# Fitting a minibinder to an acidic, aromatic surface

A surface that mixes carboxylates with aromatic rings poses a double problem: a binder must cover the nonpolar groups without leaving nearby charges cut off from both water and a partner. This site, on a DUF7674 family protein from Pseudomonas, presents that mixture to a helical minibinder of 81 residues.

Target sequence: MSHSSMPRLESIPAFYEFVRSAFPDIATKANRKYFDEWGDPLPQFEYSWFHSLANALNVQMNRGVAPGNHLPLFTLISDALGDCSAEVRNCIDVSFVENLFWQVPADKAEGYWQQLPDPLKQLYLQFHRRAPA

Starting binder: SPKVPPEEIQAMLAEIKEMRDALAAEIFRPHPDKELLVEQLADFKEAVDEAREAGAPAKDLAFLDRVYDTQSHLVGLRLAK

Folding the sequences together gives this model.
Amino acid sequence: MSHSSMPRLESIPAFYEFVRSAFPDIATKANRKYFDEWGDPLPQFEYSWFHSLANALNVQMNRGVAPGNHLPLFTLISDALGDCSAEVRNCIDVSFVENLFWQVPADKAEGYWQQLPDPLKQLYLQFHRRAPA
Amino acid sequence: SPKVPPEEIQAMLAEIKEMRDALAAEIFRPHPDKELLVEQLADFKEAVDEAREAGAPAKDLAFLDRVYDTQSHLVGLRLAK
């Protein structure tokens, strides 16, 4: 009655586990990218993992995977952004969104951009000053 | 044969791993020190070059070159902000 039924995501490890359990297939691809980029876990593994998640999605875009396949993941991340700690918000902003669309040609980025939730678009535009397409 | 004993090469590689971890920690800070990023990236590259001259294994060097590429890209993003 007096408690919230929607607990705030307060830590990066909790956010990481939430995303990984909800989206195991892309999380496996993110782990492979992480290994390719770093070799073994950094001390802040769960924070930096979101950079590798963005790169795994960039590979999916380059391979022509339809945006609808990953829209639920973008929606989950956008929903977390609306009700999370400053630490988790910074992770989504710096680790994930800044790297999203890296080395993705405009024609392959366009469909993803059009479906990207507005809170994530705003973070992207605040940093990059232009859309990827 | 290597120019430097294998145990010294392993110490160099362990030090480079610590440098990787330190630079990554700064890269992912909310408000990184941009001058420190530039310095740490250069120090990382210099340490890899020293390990190359010492005769570190080709597979370790290829991996460290990929790490450098990753960190160089990330530093570039942080400097642009």

All structures and binding outcomes here are predictions from a modeled interface, not measurements. Each candidate makes one or more swaps in the baseline, the best binder so far.

## Leu74Phe and Leu77Val

On binder helix 3, Leu74 rests against target Trp38 and His51, and Leu77 against target Phe127. What happens when the first grows and the second shrinks?

Predicted affinity decreases, and the baseline stays. The model cannot place this candidate reliably, so contacts offer no explanation.

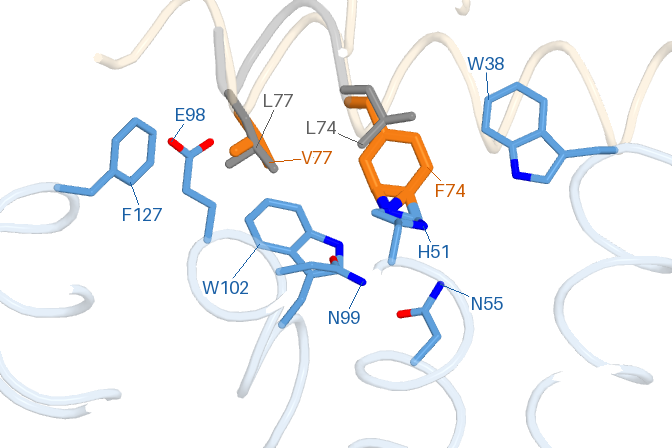
Leu74Phe and Leu77Val, with old side chains in gray, new ones in orange, and target residues including Trp38, His51 and Phe127 in blue. Only one of the repeated predictions is pictured each time, with dashes for its possible hydrogen bonds; the description keeps to bonds found in a majority of the models.

## Arg20Tyr and Leu74His

Binder Arg20, on helix 1, hydrogen-bonds to the backbone of target Trp38 and Asp40 and lies against Trp38 and Leu42. Can polar rings stand in for it and for binder Leu74, beside target Trp38 and His51?

Predicted affinity decreases sharply, and both swaps are dropped. No dependable pose emerges to show which is responsible.

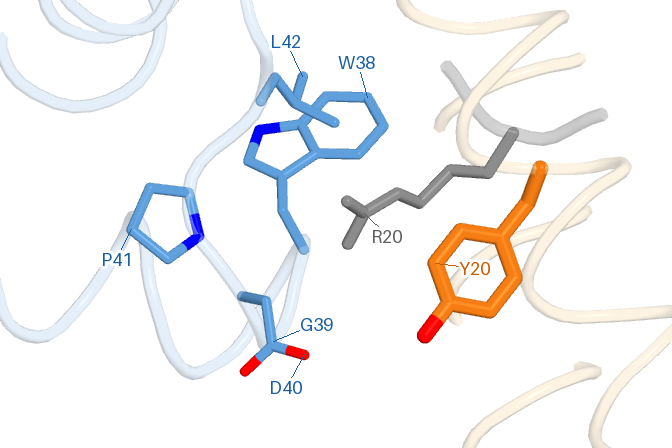
Arg20Tyr beside target Trp38, Asp40 and Leu42.

## Val67Ile and Lys81Arg

Binder Val67, on helix 3, only grazes target Glu37, while the terminal Lys81 hardly reaches target Phe127. What do these conservative swaps do?

They bring a large increase in predicted affinity and enter the baseline. Ile67 meets target Trp38. Arg81 forms salt bridges with target Asp93 and Glu98 and lies against Val94 and Phe127. The added carbon may improve ring coverage, and the broad guanidinium group plausibly suits neighboring acids, but neither swap is tested alone.

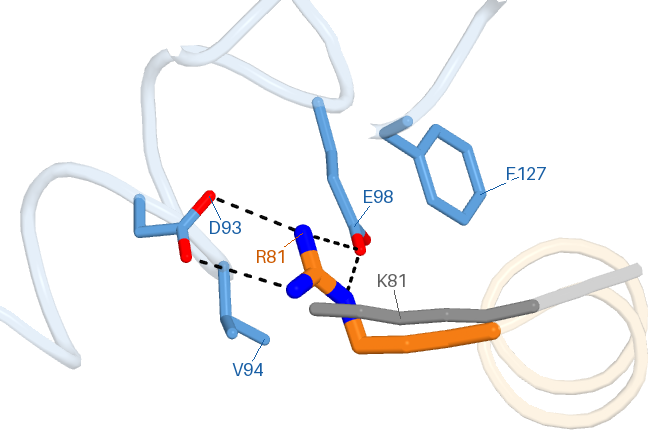
Lys81Arg with target Asp93, Val94, Glu98 and Phe127.

## Leu74Ser

Binder Leu74 still touches target Trp38 and His51. How does a small hydroxyl-bearing side chain compare?

Predicted affinity decreases, so leucine stays. Ser74 hydrogen-bonds to target His51, but binder Arg20 loses contacts with target Trp38 and Asp40. The new bond probably cannot repay the loss of nonpolar packing.

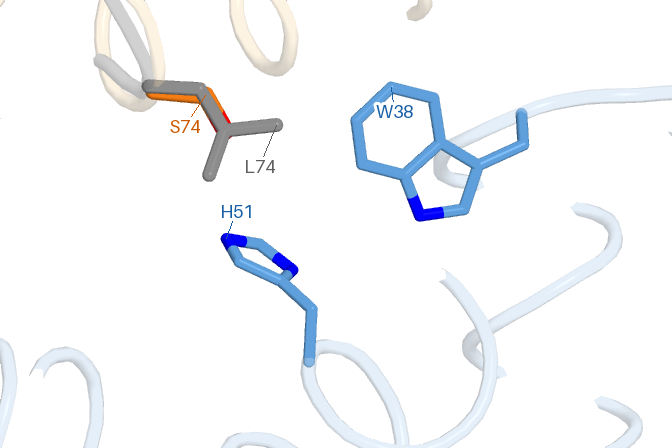
Leu74Ser next to target Trp38 and His51.

## His73Arg

Binder His73, on helix 3, hydrogen-bonds to target Asn99 and leans on Trp102. What follows from a longer, positively charged side chain?

Predicted affinity increases, and Arg73 joins the baseline. It keeps the same partners, so its contacts do not explain the gain directly. Its cation may interact more favorably with the tryptophan ring. Elsewhere, binder Phe63 trades target Phe35 for Trp38.

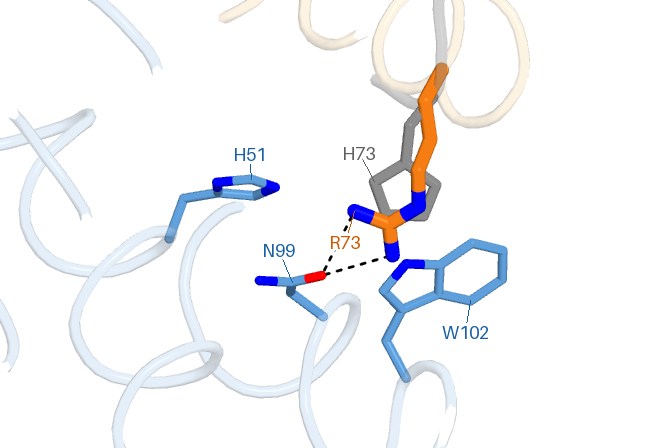
His73Arg with target His51, Asn99 and Trp102.

## Lys17Arg and Ile67Phe

Binder Lys17, on helix 1, forms a salt bridge with target Asp40, and binder Ile67 touches target Trp38. How do bulkier residues fare?

The pair decreases predicted affinity and is set aside. Arg17 only brushes target Asp40. Phe67 still meets target Trp38, but binder Arg20 and Thr70 stop packing against that ring. Either the lost salt bridge or crowding could be responsible.

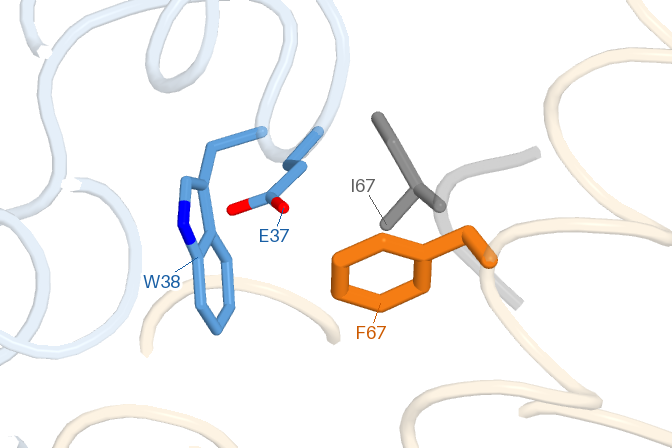
Ile67Phe beside target Glu37 and Trp38.

## Arg78Val

Binder Arg78, on helix 3, pairs with the charge of target Glu98. What does a short, nonpolar replacement do?

Predicted affinity decreases, and arginine is retained. Val78 has no lasting target contact, and binder Arg81 loses its salt bridge to target Asp93. This acidic patch seems to reward reach and positive charge.

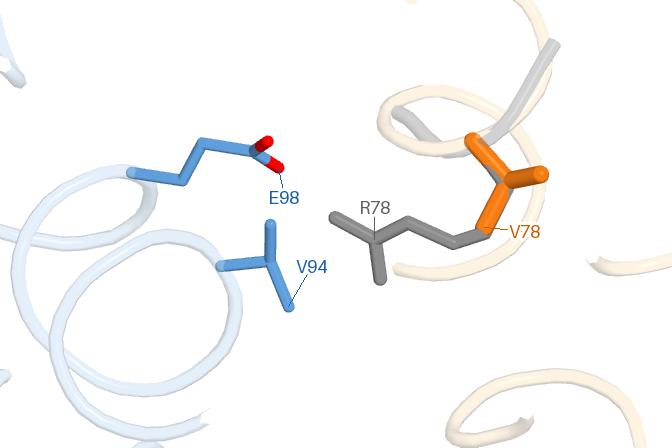
Arg78Val with target Val94 and Glu98.

## Leu74Arg

Binder Leu74 offers a hydrocarbon surface to target Trp38 and His51. Does arginine suit those rings?

Predicted affinity decreases greatly, leaving the baseline unchanged. Arg74 touches target His51 but not Trp38, which binder Thr70 also releases. A charge is probably costly where leucine supplies close nonpolar packing.

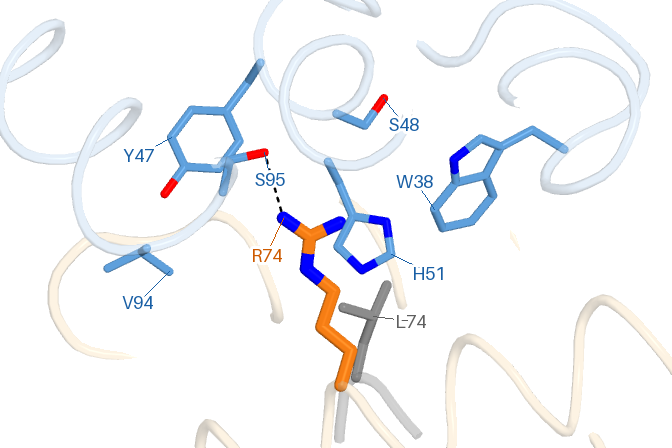
Leu74Arg among target Trp38, Tyr47, His51 and Val94.

## Phe28Ile and Leu74His

Binder Phe28, on helix 1, lies against target Tyr47 and Ser48, while binder Leu74 meets target Trp38 and His51. What if one position loses a ring and the other gains one?

A large decrease in predicted affinity rules out the pair. Ile28 keeps only target Tyr47. His74 keeps leucine's partners and adds a hydrogen bond to target His51, while binder Arg78 loses its salt bridge. Reduced packing and partial burial of a polar ring may both contribute.

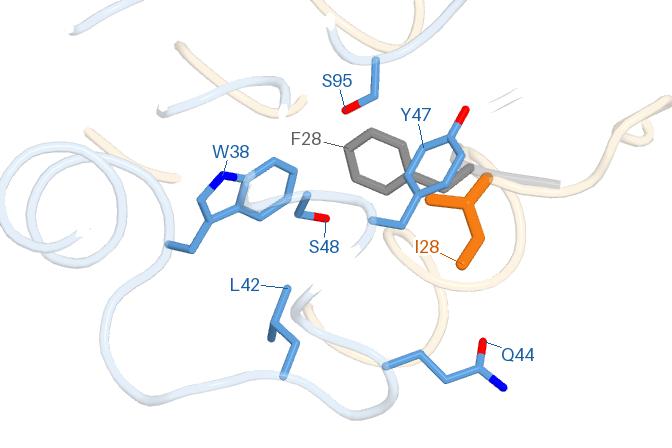
Phe28Ile near target Trp38, Tyr47 and Ser48.

## Leu74Ala and Arg81Ala

Binder Leu74 adjoins target Trp38 and His51, and binder Arg81 spans target Asp93, Val94, Glu98 and Phe127. What comes of trimming both to a methyl group?

Predicted affinity decreases steeply, and neither swap is kept. Ala74 makes no persistent contact, and Ala81 only skims target Phe127. Lost packing and lost salt bridges are both likely causes, in unknown proportion.

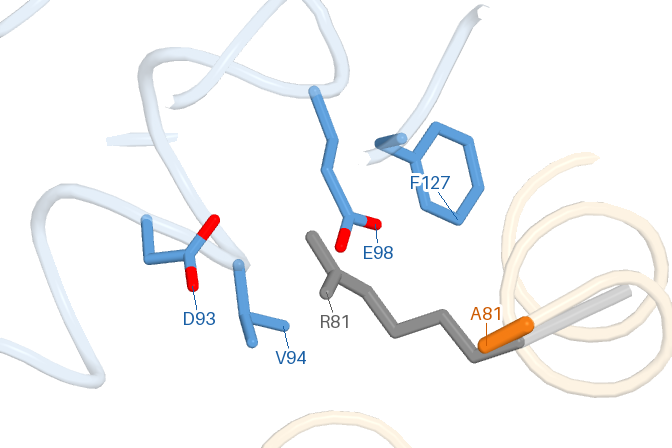
Arg81Ala with target Asp93, Val94, Glu98 and Phe127.

## Arg20Tyr and Ile67Trp

Binder Arg20 now hydrogen-bonds to the target backbone at Trp38, Asp40 and Pro41, and binder Ile67 touches target Trp38. How does this region respond to large aromatics?

Predicted affinity decreases markedly, so the baseline stands. With no trustworthy pose, lost hydrogen bonds or excess bulk remain guesses.

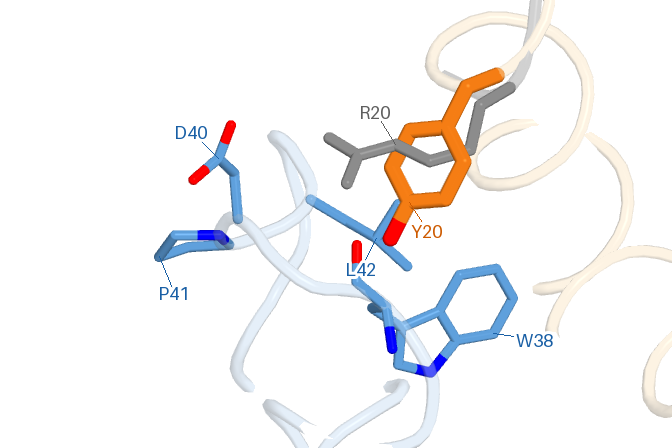
Arg20Tyr laid onto the earlier design's pose, with target Trp38, Asp40, Pro41 and Leu42.

## Ala24Lys and Leu77Gln

Binder Ala24, on helix 1, sits against target Trp38 and Leu42, and binder Leu77 against target Glu98 and Phe127. What do longer, polar side chains bring?

They bring a large decrease in predicted affinity and are discarded. Yet Lys24 hydrogen-bonds to target Tyr34 while giving up Leu42, and Gln77 hydrogen-bonds to target Glu98 and Asn99. Stripping water from these polar groups may cost more than the new bonds return.

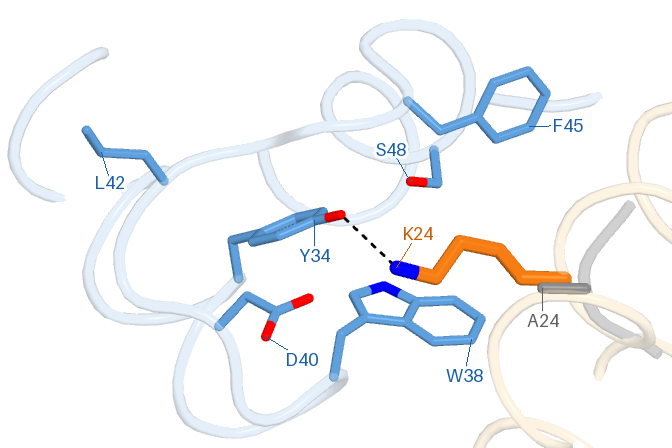
Ala24Lys among target Tyr34, Trp38, Leu42 and Ser48.

## Thr70Phe

Binder Thr70, on helix 3, touches target Trp38. How does a phenyl ring fare in its place?

Predicted affinity decreases, and threonine remains. Phe70 reaches target Glu37 and His51 as well as Trp38, so contacts alone do not explain the result. The ring may crowd the site or screen the acid from water.

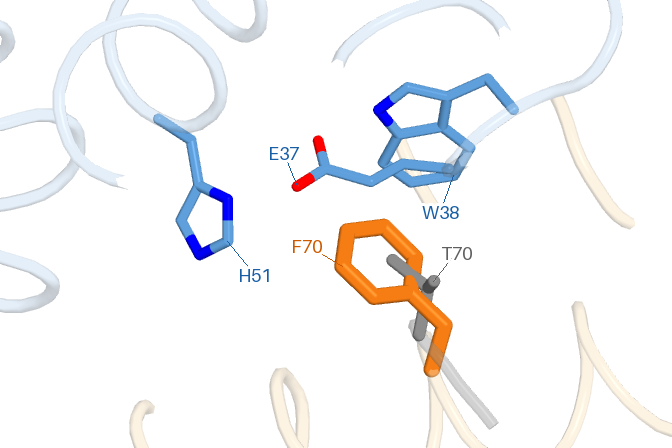
Thr70Phe with target Glu37, Trp38 and His51.

## Leu41Val and Ile67Met

Binder Leu41, on helix 2, has no stable target contact, whereas binder Ile67 rests on target Trp38. What results from shortening the first and making the second unbranched?

Predicted affinity increases, and both swaps pass into the baseline. Val41 stays off the interface and Met67 keeps the same partner, leaving the cause open. Flexible methionine may fit the ring better, or valine may adjust the binder's own packing.

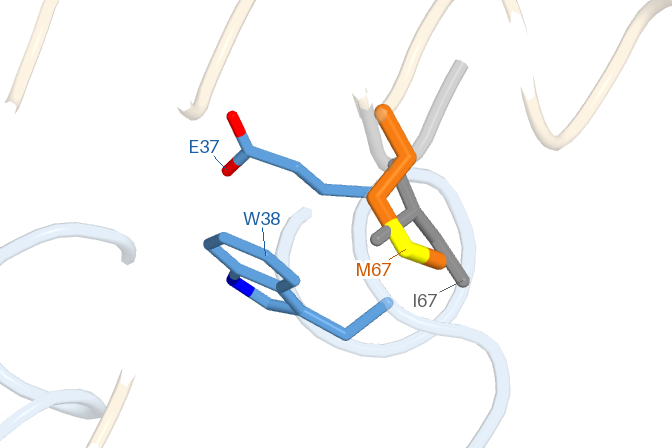
Ile67Met beside target Glu37 and Trp38.

## Phe28Thr and Leu77Phe

Binder Phe28 meets target Tyr47 and Ser48, and binder Leu77 meets target Glu98 and Phe127. What if the aromatic ring moves from one position to the other?

Predicted affinity decreases substantially, and the baseline holds. Phe77 adds target Asn99 and Trp102, but Thr28 loses target Ser48, and binder Lys17 and Arg20 lose their salt bridges to target Asp40. Weaker anchoring of helix 1 may outweigh the additions.

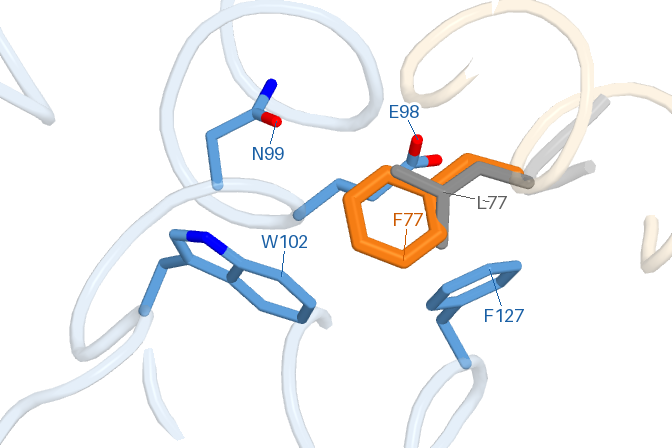
Leu77Phe with target Glu98, Asn99, Trp102 and Phe127.

## Asp21Ala and Pro30His

Binder Asp21, on helix 1, touches target Pro43, while Pro30, in the binder's following loop, lightly brushes target Asn90. What is the effect of replacing an acid and a rigid loop residue?

The decrease in predicted affinity is large, and neither swap survives. Ala21 shifts to target Leu42 and His30 reaches target Ala86 and Asn90, but binder Arg20 loses its salt bridge and its bond to target Pro41. The aspartate may help position that arginine, or the proline may brace the loop.

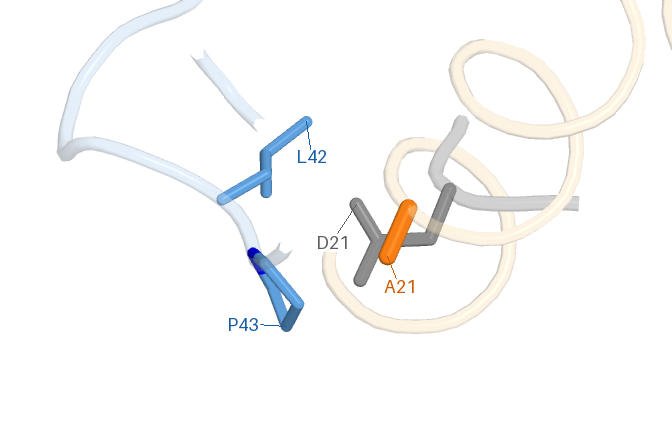
Asp21Ala beside target Leu42 and Pro43.

## Ala24Pro and Phe63Gln

Binder Ala24 now touches target Leu42, and Phe63, on binder helix 3, covers target Glu37, Trp38 and Gly39. How do proline and glutamine compare?

Predicted affinity decreases strongly, so both are dropped. Pro24 meets target Trp38 and Leu42, Gln63 scarcely reaches the target, and binder Arg20 loses bonds to target Asp40 and Pro41. Proline, lacking a backbone NH, may distort the helix, while glutamine offers less nonpolar surface.

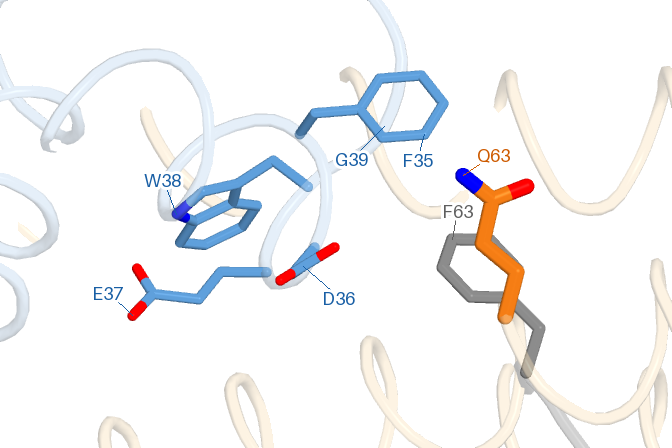
Phe63Gln along the target stretch from Phe35 to Gly39.

## Phe63Gln and Arg81Gln

Binder Phe63 covers target Glu37 through Gly39, and binder Arg81 bridges target Asp93 and Glu98. Can neutral amides fill these roles?

Predicted affinity decreases by a wide margin, and the baseline is kept. Gln63 hydrogen-bonds to the backbone of target Phe35, and Gln81 retains only target Phe127. These contacts probably cannot replace the ring packing and salt bridges together.

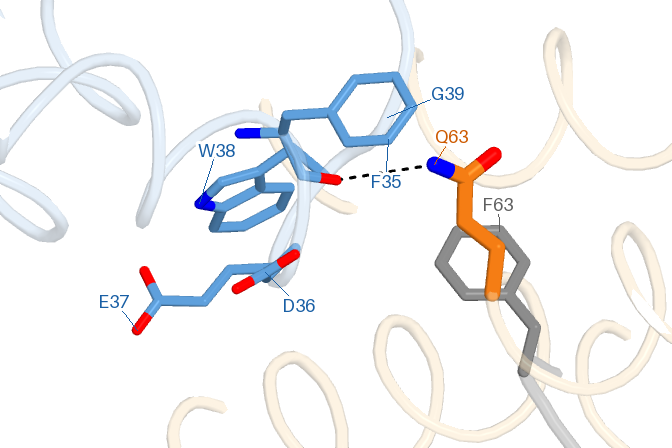
Phe63Gln with target Phe35, Glu37, Trp38 and Gly39.

## Arg20Leu

Binder Arg20 hydrogen-bonds to the backbone of target Trp38, Asp40 and Pro41, forms a salt bridge with Asp40, and lies against Trp38 and Leu42. What does a purely nonpolar side chain do here?

Predicted affinity decreases sharply, and arginine stays. Leu20 holds no steady contact, binder Lys17 loses its salt bridge, and binder Phe63 and Thr70 lose interactions with target Glu37. This lone swap suggests that arginine anchors the target loop and supports neighboring contacts.

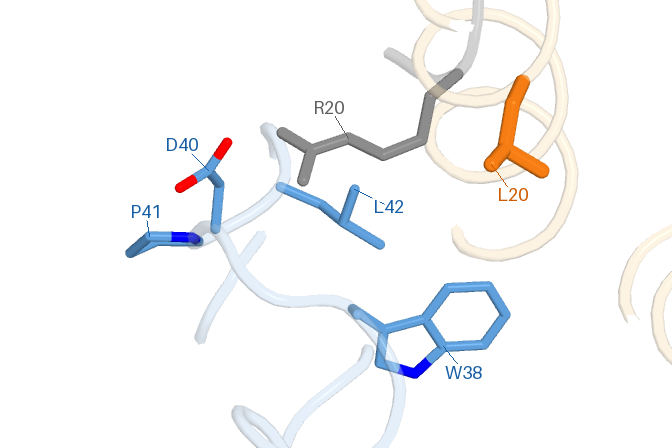
Arg20Leu beside target Trp38, Asp40, Pro41 and Leu42.

## What this target wants from a binder

The best design is the baseline reached with Leu41Val and Ile67Met. Relative to the start, it carries Leu41Val, Val67Met, His73Arg and Lys81Arg, with much higher predicted affinity and a confidently modeled interface.

Final binder: SPKVPPEEIQAMLAEIKEMRDALAAEIFRPHPDKELLVEQVADFKEAVDEAREAGAPAKDLAFLDRMYDTQSRLVGLRLAR

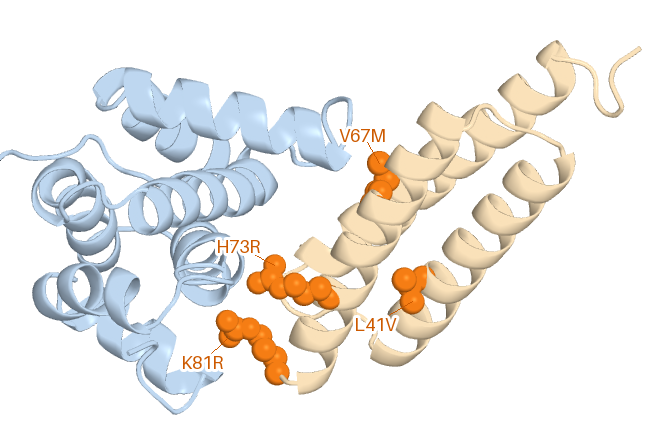
The final complex, with the target pale blue, the binder pale orange, and side chains that differ from the start as orange spheres.

The predictions favor a close fit around target Trp38, supplied by binder Phe63, Met67, Thr70, Gln71 and Leu74. Leucine outperforms serine and arginine at position 74, and threonine outperforms phenylalanine at 70. Paired swaps point, less firmly, to an aromatic at 63 and methionine or isoleucine at 67. They also support keeping binder Ala24 small, Phe28 aromatic and Leu77 aliphatic, and leaving Lys17, Asp21 and Pro30 in place.

Around that center, the predictions favor arginine at particular binder positions: 20 for the target loop around Asp40, 73 for target Asn99 and Trp102, 78 for target Glu98, and 81 for target Asp93 and Glu98. They disfavor removing those charges, putting polar or charged groups at position 74, and adding aromatic bulk around target Trp38, even when the change creates a new hydrogen bond or contact.